# Mutating a minibinder against ribosomal protein L6

The binder covers a patch of strands and loops on 50S ribosomal protein L6 from a Micrarchaeota archaeon, reaching the edge of a nearby helix. This surface mixes charged side chains with an exposed valine and tyrosine. The binder, 63 residues long, lays its first two helices across it.

Target sequence: MRDIRVVVDSSVRVEDNKVIIGDYELKFKGEGLRIWIENGELMVEAKNRAMINTVKRKVLNLLKGIKEPYRMELVARYLHFPIKLVYKDNVLEIQNFLGEKKPRYAKIPKGVKVEIKGQNIILSSPDKELLGQAYTNIKRAVFIREKDRRVFQDGIYKVIL

Starting binder: PSDEEVRHKLELLRNMVENGDPNALEIAEEMVPELEKTLKKMNNPELRREFEAIVAEFRRKRQ

Modelled complex:
């Protein structure tokens, strides 16, 4: 039996071999693997130290990433038709794009927090890959097909600092 | 998940299916199996009937 001394609070739960922290979860697989919380500390039992260290590292990284997440800021730009942004149920709805009556939609991966501030979108996640996927989905949603991009420059762009 | 949470997701799914935009239909394709699993665990025939009607419309648009 090996012991991880990771101090946890009430937001951290364990179900079987899953560690759940707020809206995020880590799933672990391993023969002889047991995970539980005892006296405010996360405990791990496994056949080898490598698995124990993997669980420890991933849990600590997630705890850190939740407090200091990766962040990306986007801005909706338009010439004539003000873009309206609505976020609901992991879907970003982009209304009035190029004056279109039907909205455009981008799926936002579970694990990416979305904050809408007028024409700005703030994306954050403890997982950099999920953040990149969210950006890619948004870019695809506002892709302008079979039109001259030199004339039609409306879209959603990264804010470059 | 609550019945109200599922009802909101069904409304979103319906809007995207009715929209018919390729990205909206792609998102709908991903949502359908997830909602089906959720509705199988729930005991709410009204929500299941709503879901099935949306899926029928979705499949017609995919032809």

Initially, binder helix 1 runs past target K88, D89, V91, K102 and Y105, while helix 2 meets Y105, A106, K107 and R140. All structures and effects on binding described here are computed, not measured. Each variant is built from the best design so far and compared with it.

## I27V and K40R

With I27V and K40R, computed binding is essentially unchanged, so neither is kept. In helix 2, the shorter valine still touches target Y105 but lets go of A106 and K107. Binder N23 gains a hydrogen bond to the Y105 backbone, perhaps compensating, and E34 replaces E30 as the salt-bridge partner of target K107. Position 40 makes no lasting target contact either way.

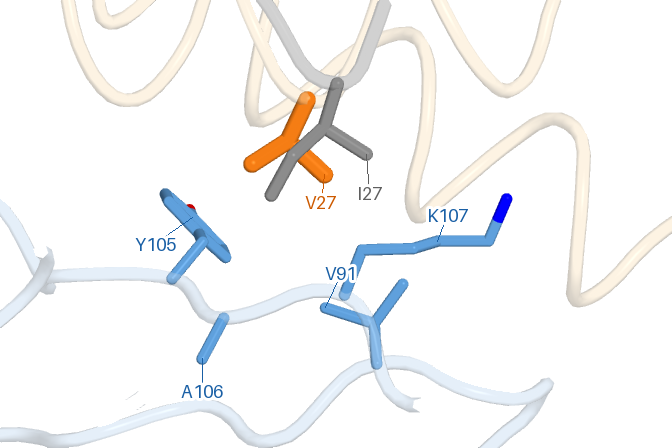
Binder I27V beside target V91, Y105, A106 and K107, with the old side chain gray, the new one orange and target residues blue. The close-ups each come from a single predicted structure, whose polar contacts are dashed; the text follows the consensus of the predictions, so the two can differ.

## M16I and I27H

Combining M16I with I27H gives a far poorer predicted binder, with no reliable placement on the target. Both original side chains lie against target Y105. A polar histidine may suit this greasy contact badly, though the two mutations are not tested apart here.

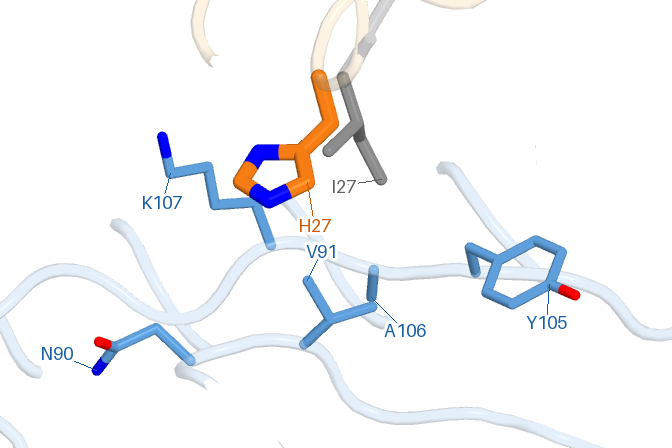
I27H near target V91, Y105 and K107, overlaid on the earlier design's pose.

## L12Y, M16W and N19W

The variant carrying L12Y, M16W and N19W ranks far lower and cannot be docked with confidence. These helix 1 positions originally cover target V91, Y105 and K102. Three bulky rings probably crowd that face, and N19W also removes the amide at a position that hydrogen-bonds to the target's P103 backbone.

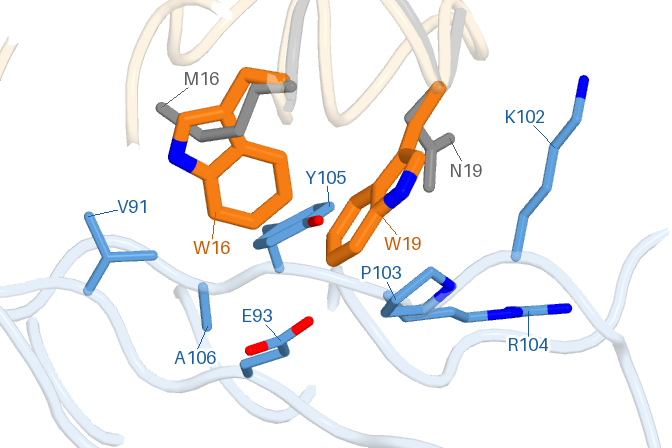
N19W and M16W near target V91, K102, P103 and Y105, superimposed on the earlier pose.

## N23I, A24K and I27W

Computed binding drops sharply with N23I, A24K and I27W, and the pose becomes uncertain. Binder A24 and I27 rest on target Y105, which N23 only grazes. Lysine and tryptophan may need more room than the tyrosine leaves them.

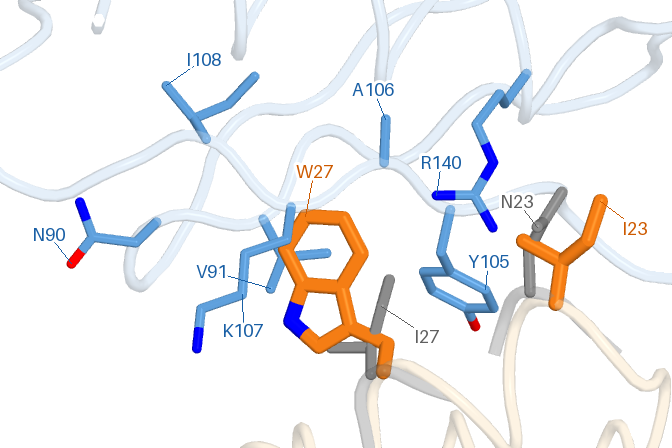
I27W and N23I near target Y105, K107 and R140, laid onto the earlier pose.

## N19D and N23D

Together, N19D and N23D rank much lower, leaving no trustworthy complex. Aspartate is about the size of asparagine but is charged and cannot donate a side-chain hydrogen bond. That could cost binder position 19 its link to the target's P103 backbone.

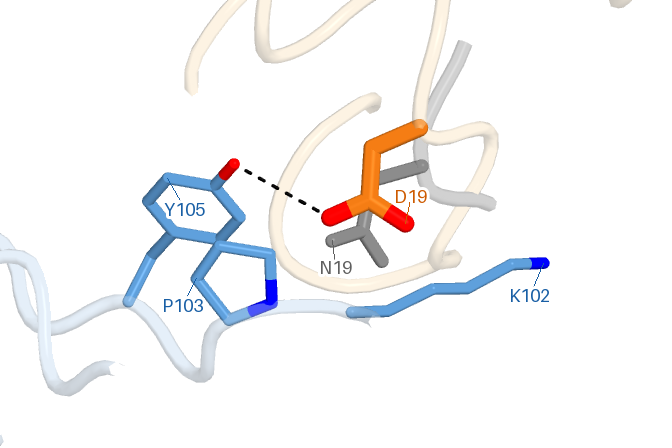
N19D beside target K102, P103 and Y105.

## H8S

H8S alone makes a better predicted binder and is carried forward. The helix 1 histidine leans on target K88, whereas serine only brushes K88 and D89. Binder L12 now reaches target D89, and I27 reaches V91, suggesting that the smaller side chain lets the helices settle more closely.

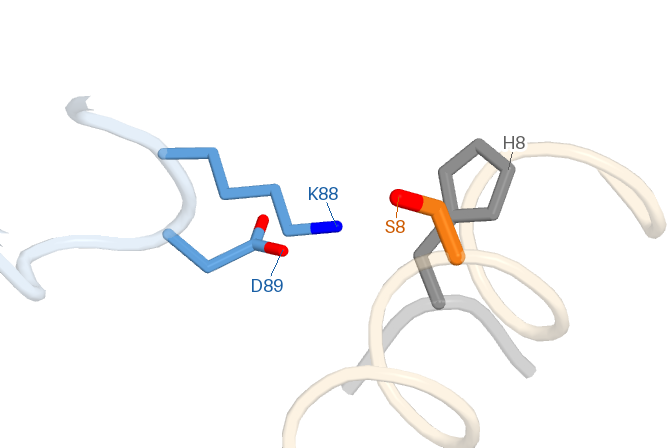
H8S next to target K88 and D89.

## K9Q and I27V

Adding K9Q and I27V raises computed binding again, and both stay. Glutamine keeps the lysine's contact with target D89, while valine holds V91, Y105 and K107 but releases A106. Binder D21 gains a salt bridge to target K102 and N23 hydrogen-bonds to the Y105 backbone, although E30 loses its bridge to K107. I27V was part of a neutral pair earlier, but the changed background prevents crediting K9Q alone.

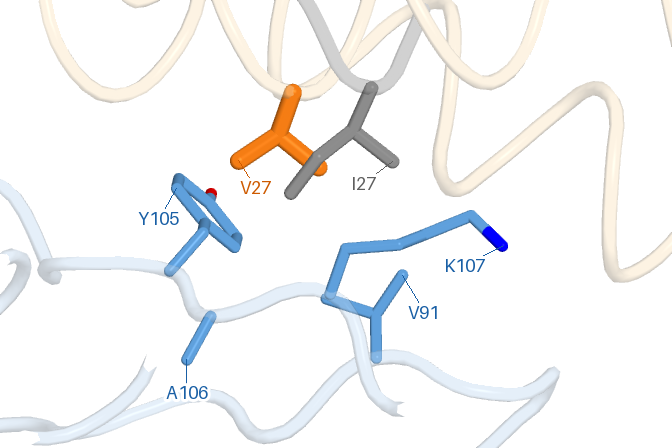
I27V among target V91, Y105, A106 and K107.

## S2T, M16I and E30V

S2T, M16I and E30V together rank lower and are dropped. Binder I16 adds target V91 to the methionine's Y105 contact, but V27 loses V91 and K107. V30 still touches target K107, without a negative charge to complement it, and position 2 stays off the interface. The contacts do not single out a cause.

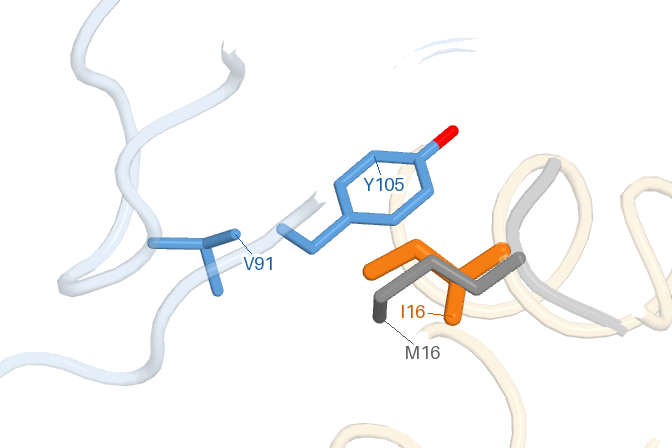
M16I beside target V91 and Y105.

## L12M

On its own, L12M sends computed binding far down. Methionine keeps the leucine's contact with target V91 and extends to K88, while binder N23 stops resting against Y105. These modest shifts hardly explain so large a loss, but leucine's compact, branched shape may fit V91 better.

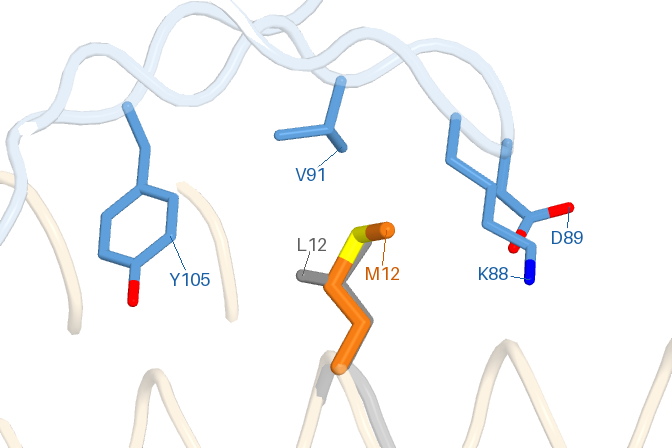
L12M near target K88, D89, V91 and Y105.

## N19V

N19V yields a much poorer predicted binder. Valine preserves the contact and backbone hydrogen bond with target K102, but the hydrogen bond to the P103 backbone disappears, as does the salt bridge from binder D21 to K102. This single mutation suggests that the asparagine's amide anchors the end of helix 1.

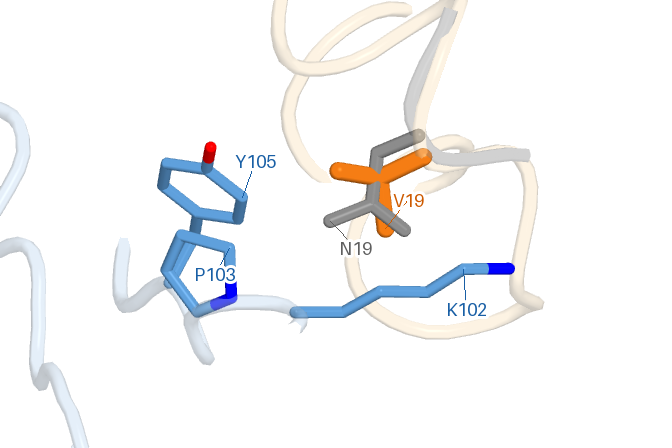
N19V facing target K102, P103 and Y105.

## E30W and E34Q

With E30W and E34Q the design ranks far lower, and its position on the target is unresolved. In the best design so far, binder E30 touches target K107 and E34 forms a salt bridge with it. Removing both negative charges while adding a large ring plausibly leaves that lysine poorly matched.

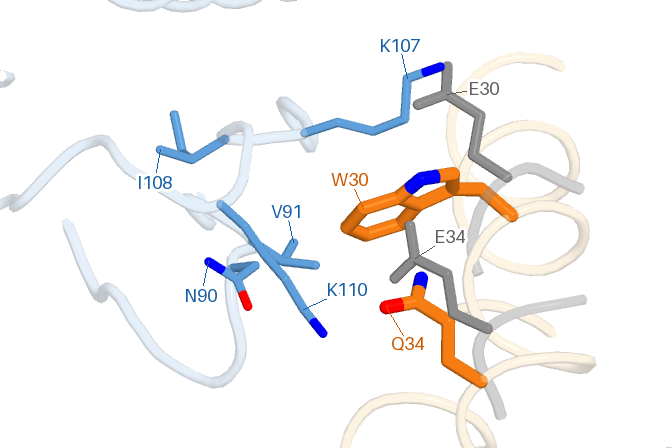
E30W and E34Q around target V91, K107 and K110.

## N15K, M16I and N43D

Computed binding goes up with N15K, M16I and N43D, and all three are retained. Binder N15 only skims target Y105, whereas K15 forms a salt bridge with E93. I16 covers both V91 and Y105, binder M31 joins it on V91, and loop position 43 stays clear of the target. The salt bridge is an appealing explanation, since I16 made the same contacts in a lower-ranking variant, but no mutation is isolated.

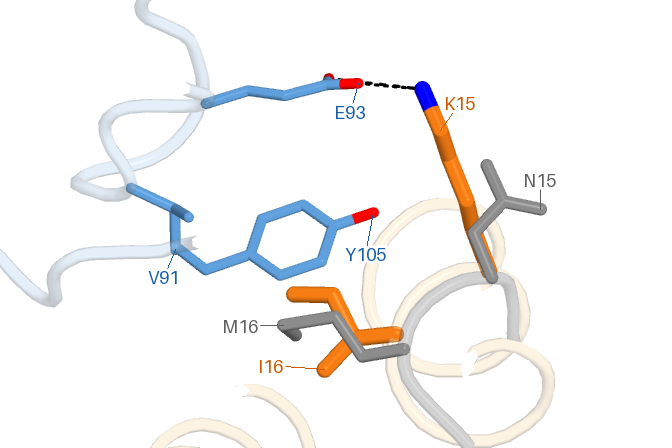
M16I and N15K beside target V91, E93 and Y105.

## L12F, K15M and E34L

The combination of L12F, K15M and E34L is a far poorer predicted binder, with no dependable binding mode. It removes the charges that pair with target E93 and K107 and replaces the leucine on V91 with a ring. Any of these could contribute.

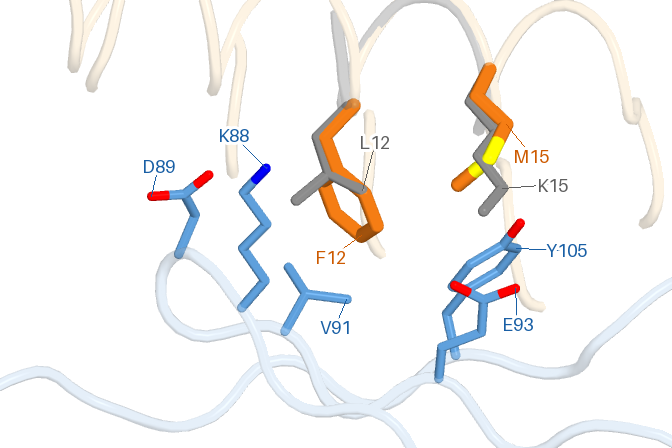
L12F and K15M near target K88, V91, E93 and Y105, overlaid on the earlier pose.

## S8N and L12W

S8N with L12W ranks far lower. Binder S8 by now hydrogen-bonds to target D89, which asparagine scarcely reaches. Tryptophan spreads over target K88, V91, E93 and Y105 and hydrogen-bonds to the K88 backbone, so wider contact need not mean better predicted binding. The lost D89 bond or a poorer fit at position 12 may be responsible.

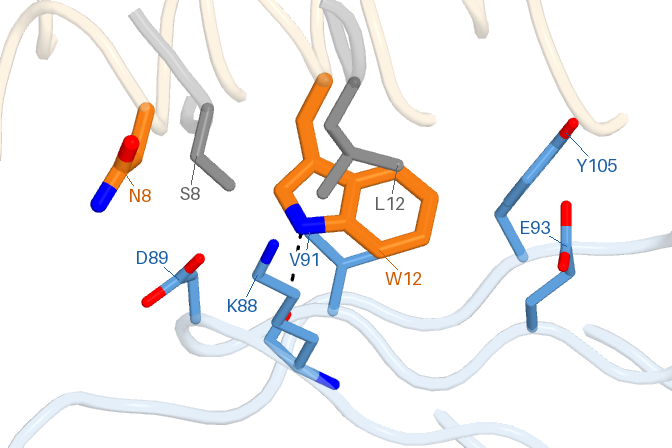
L12W and S8N near target K88, D89, V91, E93 and Y105.

## S8A and A24R

Computed binding falls steeply with S8A and A24R, and no convincing pose emerges. Alanine lacks the hydroxyl that serine offers target D89. Arginine puts a long, charged side chain where binder A24 sits against target Y105, probably crowding it.

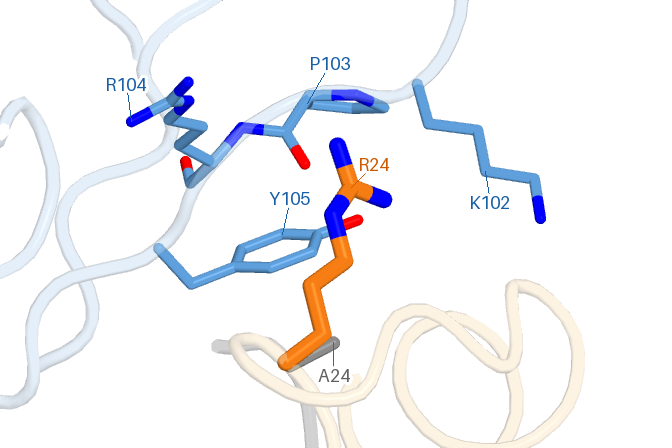
A24R near target K102, P103, R104 and Y105, superimposed on the earlier pose.

## N23Y and A24M

N23Y and A24M rank much lower too, without a reliable pose. Binder N23 touches target R104 and hydrogen-bonds to the Y105 backbone, with A24 against the same tyrosine. Enlarging both may disrupt this close fit.

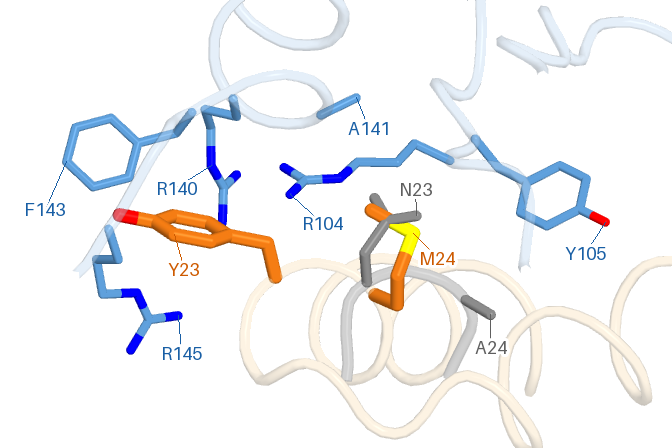
N23Y and A24M near target R104, Y105, R140 and A141.

## What this target wants from a binder

The best design overall carries H8S, K9Q, N15K, M16I, I27V and N43D. It ranks far higher than the start, and its interface is confidently predicted.

Final binder: PSDEEVRSQLELLRKIVENGDPNALEVAEEMVPELEKTLKKMDNPELRREFEAIVAEFRRKRQ

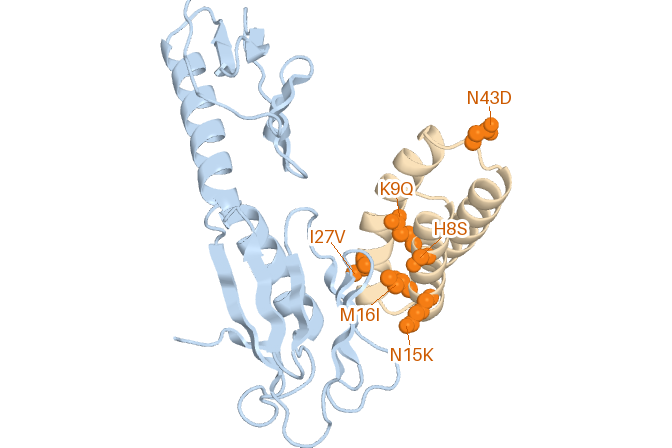
The final complex, with the target pale blue, the binder pale orange and side chains that differ from the start as orange spheres.

The predictions favor compact nonpolar side chains over target V91 and Y105, supplied by binder L12, I16, A24 and V27, with M31 alongside. Leucine at 12 is preferred even to methionine. Every variant that adds an aromatic ring at the interface or enlarges A24 ranks far lower, though always with other mutations present.

Around this center, the predictions favor specific polar partners. Binder N19 and N23 hydrogen-bond to the target backbone at P103 and Y105, with the clearest evidence for keeping N19. A small serine at 8 suits the spot beside target D89. Binder K15, D21, E26 and E34 pair with target E93, K102, R140 and K107, respectively, though none of these salt bridges is tested alone. For predicted binding, avoid adding bulk to the center or trading these polar groups for greasy ones.